# Reading a nanobody interface on a VapC ribonuclease, one substitution at a time

## The starting pose

The target is ribonuclease VapC from Chloroflexota, a member of a family best known as the toxin halves of bacterial toxin–antitoxin pairs.

Target sequence: MSDDIYFIDANVIMYAVGAAHPLKAPCAQIMADIGDQQIRSVTSVEVLQEILHRFSALKRRHDAITIVQRLAFLVDEVLPITPADMKRALTVHQQFDELMVRDSLHAATMLNHGLTRIVTADAHFDGLPGIVRIDPRHWQAHRTGMSAPA

The binder is a nanobody, a single antibody domain that reaches its target mainly through three loops: CDR1, CDR2 and CDR3. Residues are numbered sequentially along each chain.

Starting nanobody: QVQLQESGGGLVQAGDSLRLSCAASGRTSSTKAAGWFRQAPGKEREFVAGIVLRNGRTHYADFVKGRFTISRDNVKNTVYLQMNSLKPEDTAVYYCAAADSVFELLFNPESLYWGQGTQVTVSS

The nanobody sits on a mostly helical surface of the target. In CDR3, binder F103 packs against target A16, V17, A28 and M31, while binder F107 lies against V17, I67 and R70. Between them, L106 packs on R70 and F73, and its backbone hydrogen-bonds to R70. V102 packs on G35 and L74, with a backbone hydrogen bond to D36. CDR2 covers a neighbouring stretch: R54 and N55 hydrogen-bond to target Q37, and R57 and H59 pack on F73. In CDR1, K32 forms a salt bridge with target D36.

Structures and outcomes alike are computed; no experiment has tested any of these effects. Each candidate below is compared with the current lead, the best design so far.

## CDR3 against the alanine-rich helices

The first candidate carries R54L/V102I/F103Q. In the starting design, R54 hydrogen-bonds to target Q37, V102 packs on G35 and L74, and F103 packs among A16, V17, A28 and M31. Together the substitutions are predicted to destabilize the complex severely, so the starting design remains the lead. The model finds no reliable placement for the changed residues. Swapping an aromatic ring for a polar amide on a greasy surface is a plausible contributor, but the three changes cannot be separated.

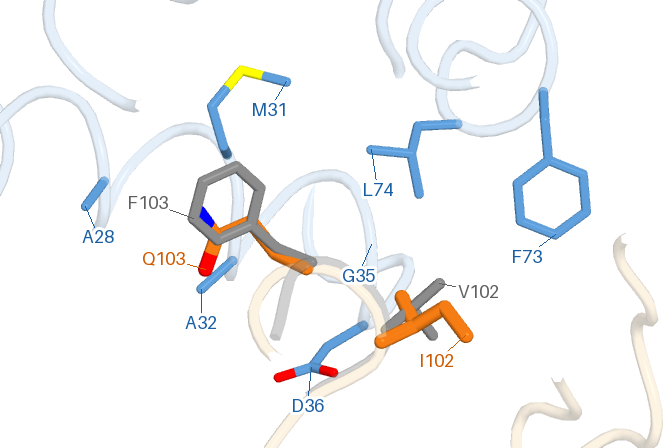
Close-up of V102I and F103Q, with the old side chains in gray, the new ones in orange, and target residues A28, M31, A32, G35, D36, F73 and L74 in blue. Here and below, any dashes link polar atoms that lie close in one sampled model; the text follows the consensus of the predictions, so the two can differ.

The next candidate changes the same phenylalanine alone, F103Y, again starting from its packing on A16, V17, A28 and M31. This one is predicted to bind better, and Y103 is carried forward. The tyrosine side chain hydrogen-bonds to the backbone of target A16 and packs on A28, M31 and A32, although N55 loses its hydrogen bond to Q37. Tyrosine probably works because it keeps the aromatic ring while adding a polar group that finds a partner.

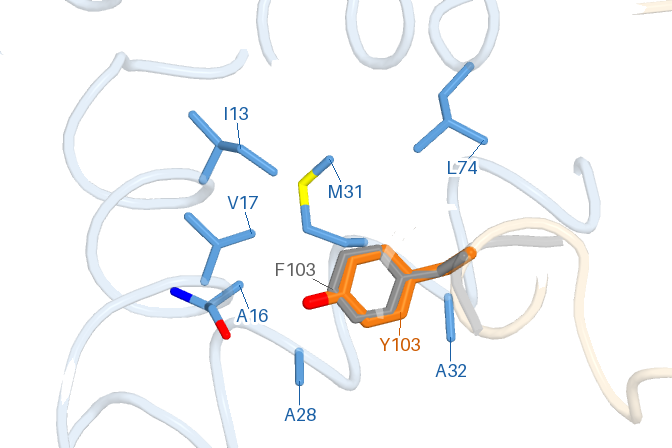
Close-up of F103Y beside target residues I13, A16, V17, A28, M31, A32 and L74.

## The acidic edge and the second phenylalanine

D100E/S101D/F107S comes next. In the current lead, D100 only grazes target D36, S101 lightly touches A32 and D36, and F107 packs against I13, V17, I67, R70 and L74. The combination is predicted to be highly damaging, and the lead stands. None of the three new side chains has a dependable modelled position. Serine is too small and polar to replace the phenylalanine's packing, which may explain part of the loss; the extra acid near D36 could also matter.

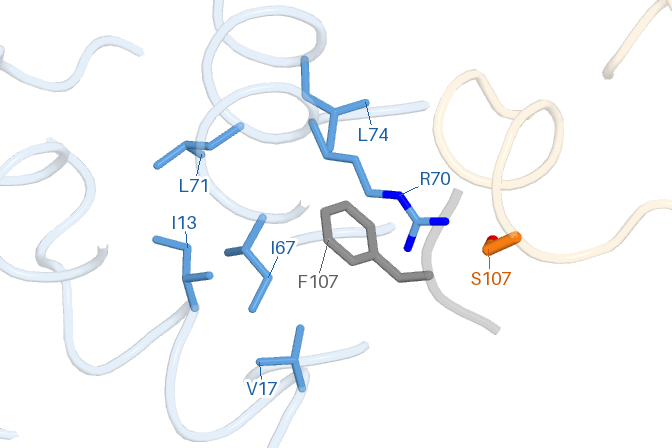
Close-up of F107S with target residues I13, V17, I67, R70, L71 and L74.

A single substitution follows at the acidic edge: S101R, where serine makes only slight contact with target A32 and D36. It is predicted to bind worse, and S101 stays. The arginine does pack on A32 and D36, but no salt bridge appears in the model, and V102 gives up its packing on L74. A long side chain may be disturbing its neighbour here without earning a charge pairing in return.

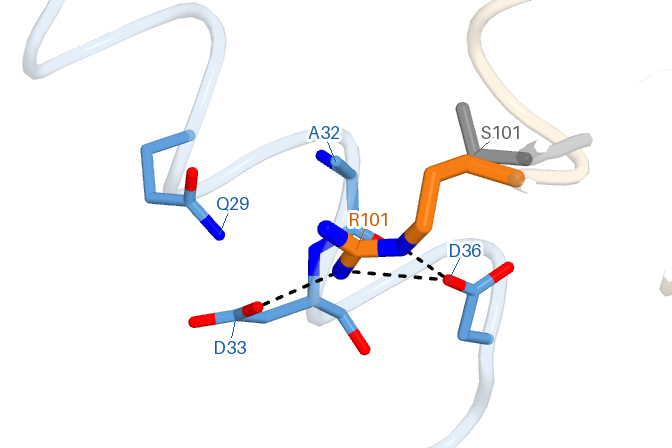
Close-up of S101R near target residues Q29, A32, D33 and D36.

## CDR3 with changes in the other loops

The candidate A34M/T58A/Y103F touches all three loops. A34 in CDR1 has no steady contact with the target, T58 in CDR2 just brushes F73, and Y103 holds its hydrogen bond to the A16 backbone while packing on A28, M31 and A32. The set is predicted to stabilize the complex further, and all three substitutions enter the lead, returning position 103 to phenylalanine. F103 now packs on A16, V17, A28, M31 and A32; M34 still has no steady target contact, A58 still only brushes F73, and the K32 salt bridge to D36 disappears. Broader hydrophobic packing by F103 may help, but the gain cannot be assigned to any one change.

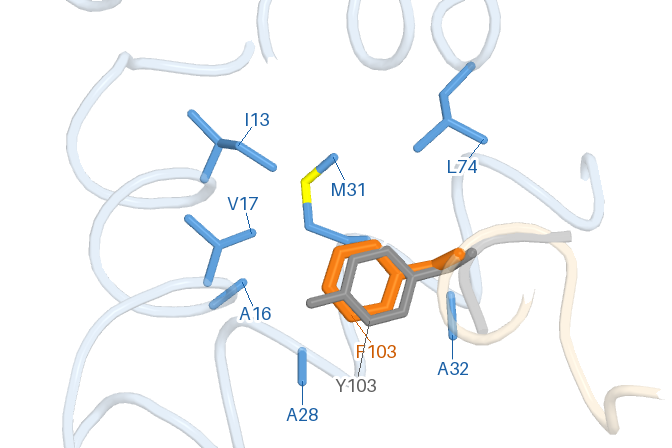
Close-up of Y103F with target residues I13, A16, V17, A28, M31, A32 and L74.

F107V tests the other phenylalanine by itself, in its place against target I13, V17, I67, R70 and L74. The modelled interaction gets much weaker, and F107 is kept. V107 retains only R70. The model gains a K32 salt bridge to D36 and hydrogen bonds from R54 to the D36 backbone and N55 to Q37, while V102 loses its backbone bond to D36. Valine is probably too small to replace the ring's packing, and the new polar contacts do not make up for it.

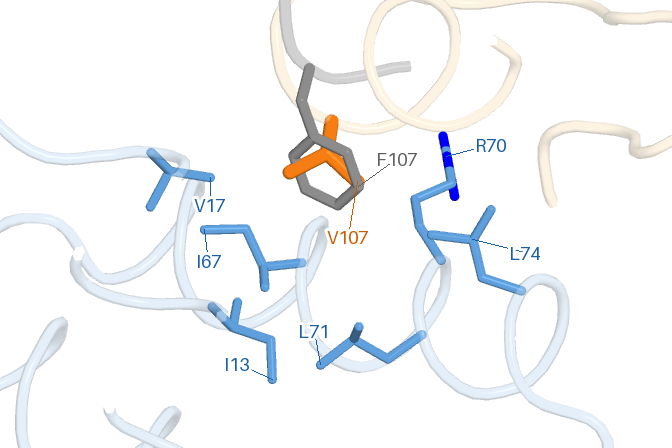
Close-up of F107V with target residues I13, V17, I67, R70, L71 and L74.

A larger ring appears in N55F/A58S/F107W. Before the change, N55 lightly touches target Q37, A58 brushes F73, and F107 has its full hydrophobic packing. This trio is predicted to bind far worse, leaving the lead unchanged. The model cannot place the new residues with confidence. Tryptophan may be too bulky for the phenylalanine's site, but the two CDR2 changes leave that unproven.

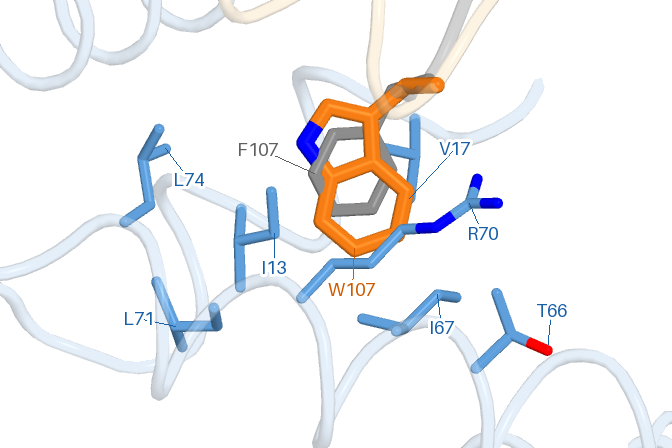
Close-up of F107W with target residues I13, V17, T66, I67, R70, L71 and L74.

With A58K/F103Y, tyrosine returns to position 103, where F103 packs on A16, V17, A28, M31 and A32; A58 still only brushes F73. The pair is predicted to be tolerated, with essentially no net change, and the lead keeps A58 and F103. Y103 regains the hydrogen bond to the A16 backbone and packs on A16, A28, M31, A32 and L74, while K58 touches F73 as lightly as alanine did. The aromatic ring is present either way, which may be why little changes.

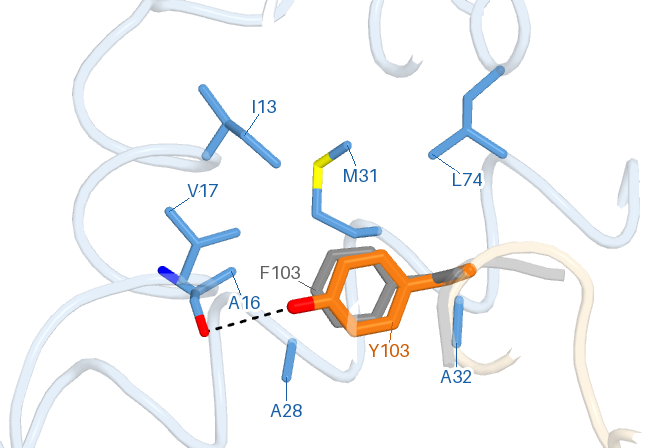
Close-up of F103Y with target residues I13, A16, V17, A28, M31, A32 and L74.

N55D/F103L removes that ring. N55 makes slight contact with target Q37, and F103 has the broad packing just described. The pair is expected to reduce affinity greatly, and it is not adopted. D55 gains a hydrogen bond to Q37, but L103 packs only on A28 and M31. Leucine is hydrophobic yet lacks the ring, and its narrower packing is a likely part of the cost.

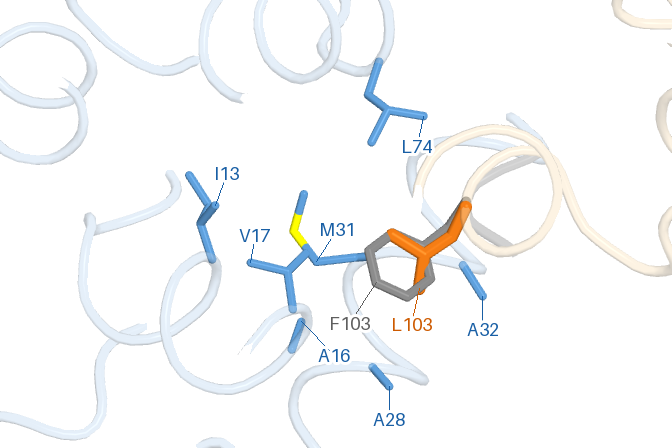
Close-up of F103L with target residues I13, A16, V17, A28, M31, A32 and L74.

N55H/F107M pairs the same CDR2 position, with its light touch on Q37, with the phenylalanine packed on I13, V17, I67, R70 and L74. Its predicted effect is strongly damaging, so the lead holds. H55 hydrogen-bonds to Q37, and M107 keeps every listed partner except I13; H59 also loses its packing on Q69. These modest contact losses do not fully explain so large a drop, though methionine's lack of an aromatic ring may contribute.

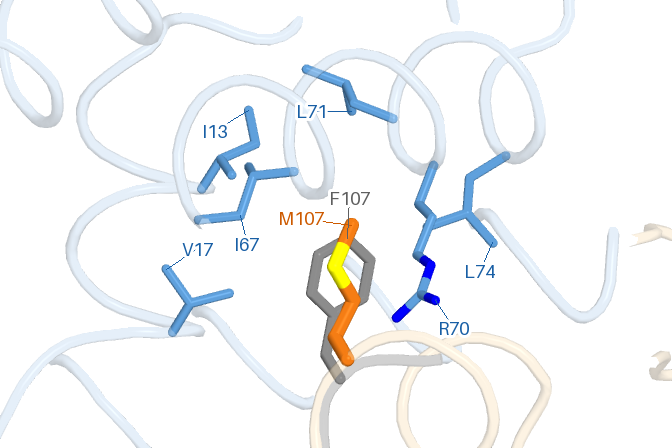
Close-up of F107M with target residues I13, V17, I67, R70, L71 and L74.

N55I/F103I/L106P reaches further along CDR3. N55 grazes Q37, F103 packs on the alanine-rich helices, and L106 packs on R70, F73 and L74 while its backbone hydrogen-bonds to R70. The complex is predicted to be heavily destabilized, and the lead is retained. No trustworthy position emerges for the new side chains. Proline's restricted backbone may suit position 106 poorly, but the other two changes share the blame.

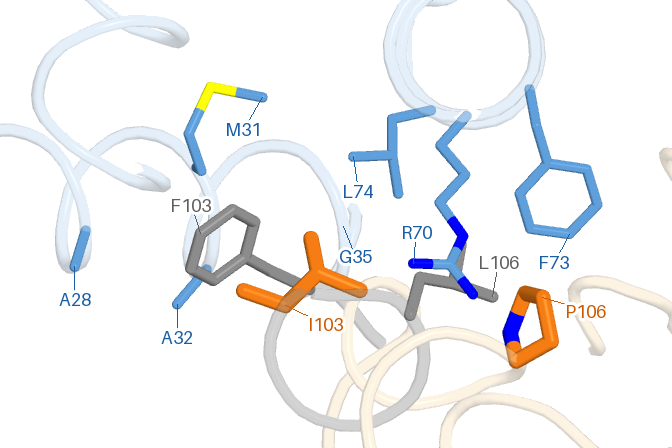
Close-up of F103I and L106P with target residues A28, M31, A32, G35, R70, F73 and L74.

R54E/N55I/V102T concentrates on the region around target Q37 and D36. R54 hydrogen-bonds to and packs on Q37, N55 touches it lightly, and V102 packs on G35 and L74 with its backbone bonded to D36. The modelled interaction gets far weaker, and none of the three is kept. E54 has no steady contact. I55 packs on Q37, and T102 preserves the valine's contacts while its side chain adds a hydrogen bond to the G35 backbone. Contacts also vanish elsewhere, including V52 on F73. Losing arginine's polar contact with Q37 may matter, but its share is unknown.

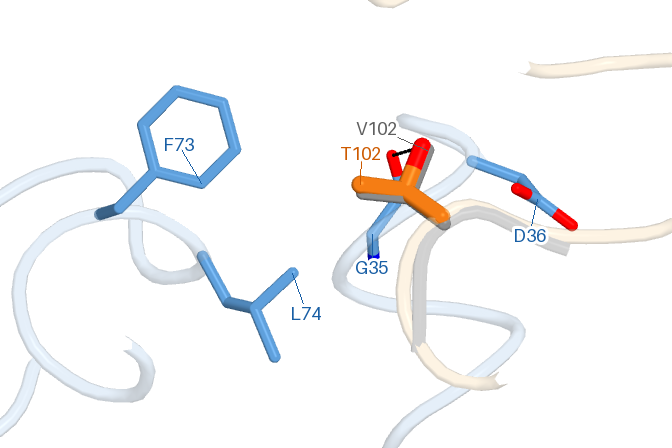
Close-up of V102T with target residues G35, D36, F73 and L74.

## The charged rim

K32R/S101R puts two arginines near the target's acids. In the lead, K32 packs on D36 without a salt bridge, and S101 barely reaches A32 and D36. The pair is predicted to be advantageous, and both arginines join the lead. R32 forms a salt bridge with D36. R101 forms salt bridges with D33 and D36, and its side chain hydrogen-bonds to the A32 backbone; V102 again loses L74. Opposite charges probably favor this arrangement. Because S101R alone was predicted to be worse in an earlier lead, the benefit may depend on R32, on the changed background, or on both.

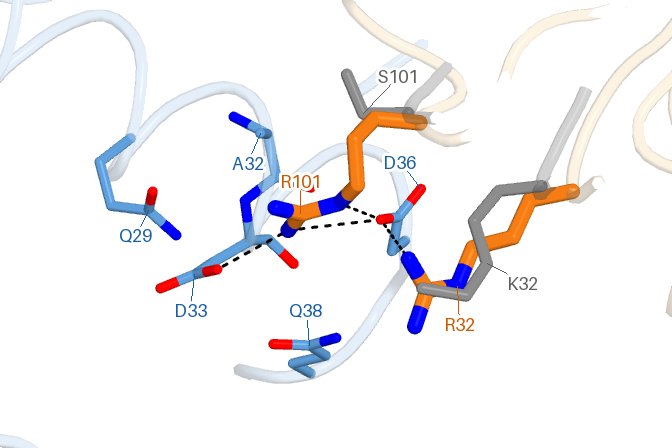
Close-up of K32R and S101R with target residues Q29, A32, D33, D36 and Q38.

## CDR2 and the surface around F73

R57P/H59F changes two CDR2 residues that lean on target F73. R57 packs there and its side chain hydrogen-bonds to the F73 backbone; H59 packs on Q69, R70 and F73. The pair is predicted to bind much worse and is left out. Neither new residue settles into a dependable position. Proline cannot supply arginine's polar side-chain contact, a likely part of the problem, though H59F is not tested separately.

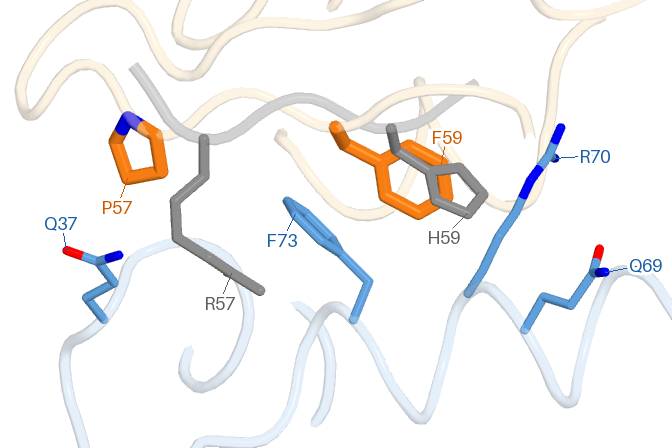
Close-up of R57P and H59F with target residues Q37, Q69, R70 and F73.

A58I/F107L joins a residue that brushes F73 to the phenylalanine packed on I13, V17, I67, R70 and L74. It is predicted to be severely damaging, and the lead is unchanged. I58 has no steady contact, and L107 keeps only I67 and L74. R32 no longer packs on D36, and R54 loses its bond to Q37, even as N55 gains one. Leucine's smaller, non-aromatic side chain probably fills the site less well.

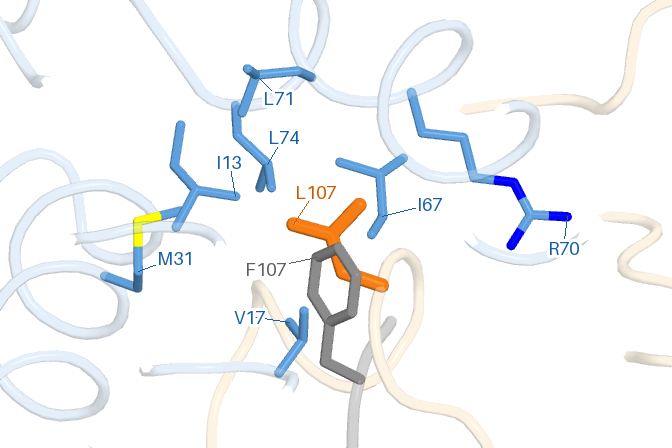
Close-up of F107L with target residues I13, V17, M31, I67, R70, L71 and L74.

L106Y stands alone. L106 packs on R70, F73 and L74, with its backbone hydrogen-bonded to R70. Affinity is expected to fall sharply, so leucine stays. Y106 keeps all of those contacts, while V52 loses F73 and F103 loses A16. The contacts at position 106 therefore do not explain the result; tyrosine's greater bulk may be unsettling its neighbours.

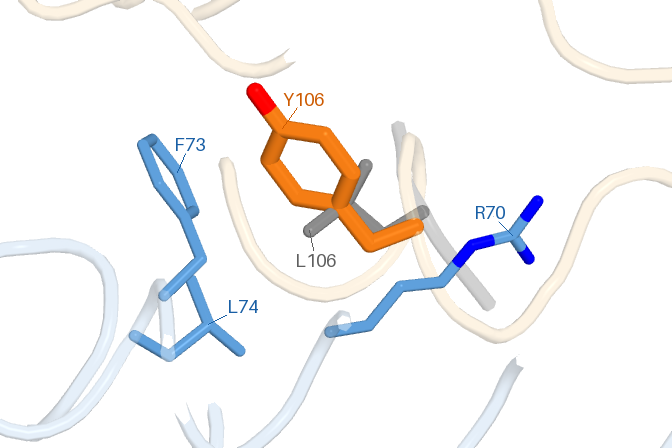
Close-up of L106Y with target residues R70, F73 and L74.

V52L/V102N follows. V52 packs on F73, and V102 packs on G35 with a backbone hydrogen bond to D36. Together the substitutions are predicted to destabilize the complex greatly, and both valines remain. The model gives no firm placement for either replacement. Asparagine's polarity may suit the valine's packing site poorly, but V52L could contribute as well.

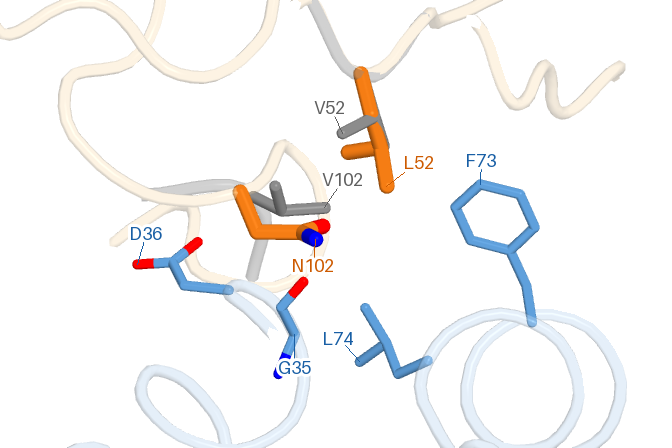
Close-up of V52L and V102N, with the variant laid onto the earlier design's pose, near target residues G35, D36, F73 and L74.

G56D adds an acid at a CDR2 position with no steady target contact. It is predicted to be tolerated, with about the same result, and G56 is retained. D56 makes no steady contact either, which fits the lack of any clear effect.

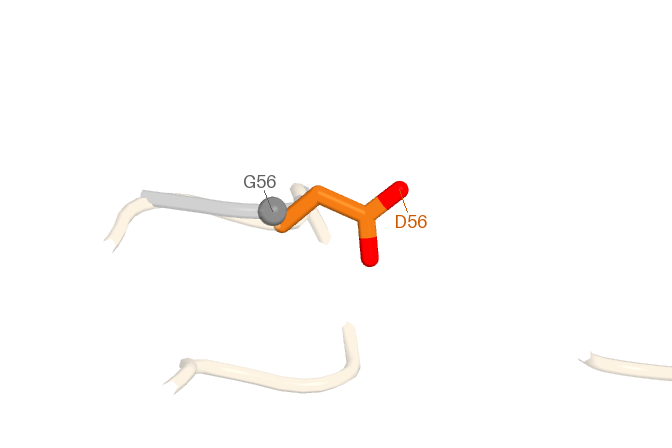
Close-up of G56D, where no target residue is close enough to be drawn.

The overall best is therefore the K32R/S101R lead, which also carries A34M and T58A and has the original F103. It is predicted to bind far better than the starting design.

Final nanobody: QVQLQESGGGLVQAGDSLRLSCAASGRTSSTRAMGWFRQAPGKEREFVAGIVLRNGRAHYADFVKGRFTISRDNVKNTVYLQMNSLKPEDTAVYYCAAADRVFELLFNPESLYWGQGTQVTVSS

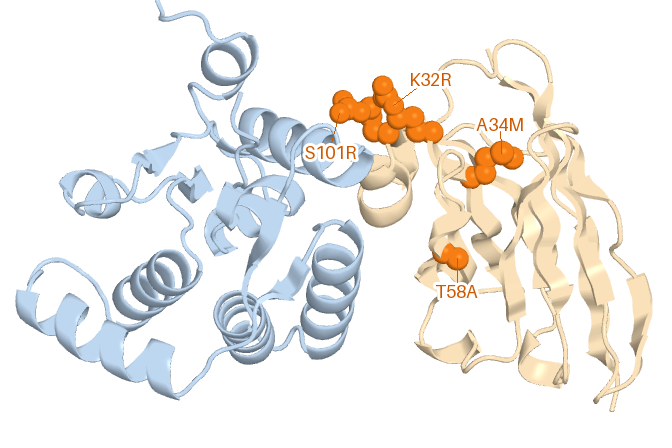
The whole final complex, with the target in pale blue, the binder in pale orange, and side chains that differ from the start as orange spheres.

## What this target asks of a binder

The predictions favor an aromatic side chain at binder position 103, against target A16, V17, A28, M31 and A32. Phenylalanine and tyrosine both serve; the candidates with glutamine, leucine or isoleucine there all fare far worse, though each carries other changes. At position 107, phenylalanine is the clear preference against I13, V17, I67, R70 and L74. Valine fails alone, while serine, tryptophan, methionine and leucine fail in combinations.

Between these rings, leucine at 106 is favored over tyrosine, and proline looks risky. Valine at 102 is the safest choice, but its replacements were never isolated. Near D33 and D36, paired arginines at 32 and 101 are favored; arginine at 101 alone is not a dependable gain, and added acid there is a doubtful choice.

In CDR2, the predictions support keeping R54 for Q37, and V52, R57 and H59 around F73, although no single change proves their individual value. A new hydrogen bond from position 55 to Q37 does not rescue a candidate whose aromatic packing is disrupted. Position 56, away from the contacts, appears more forgiving. The broad lesson is to preserve the hydrophobic core of the interface first, then match charge at its acidic edge.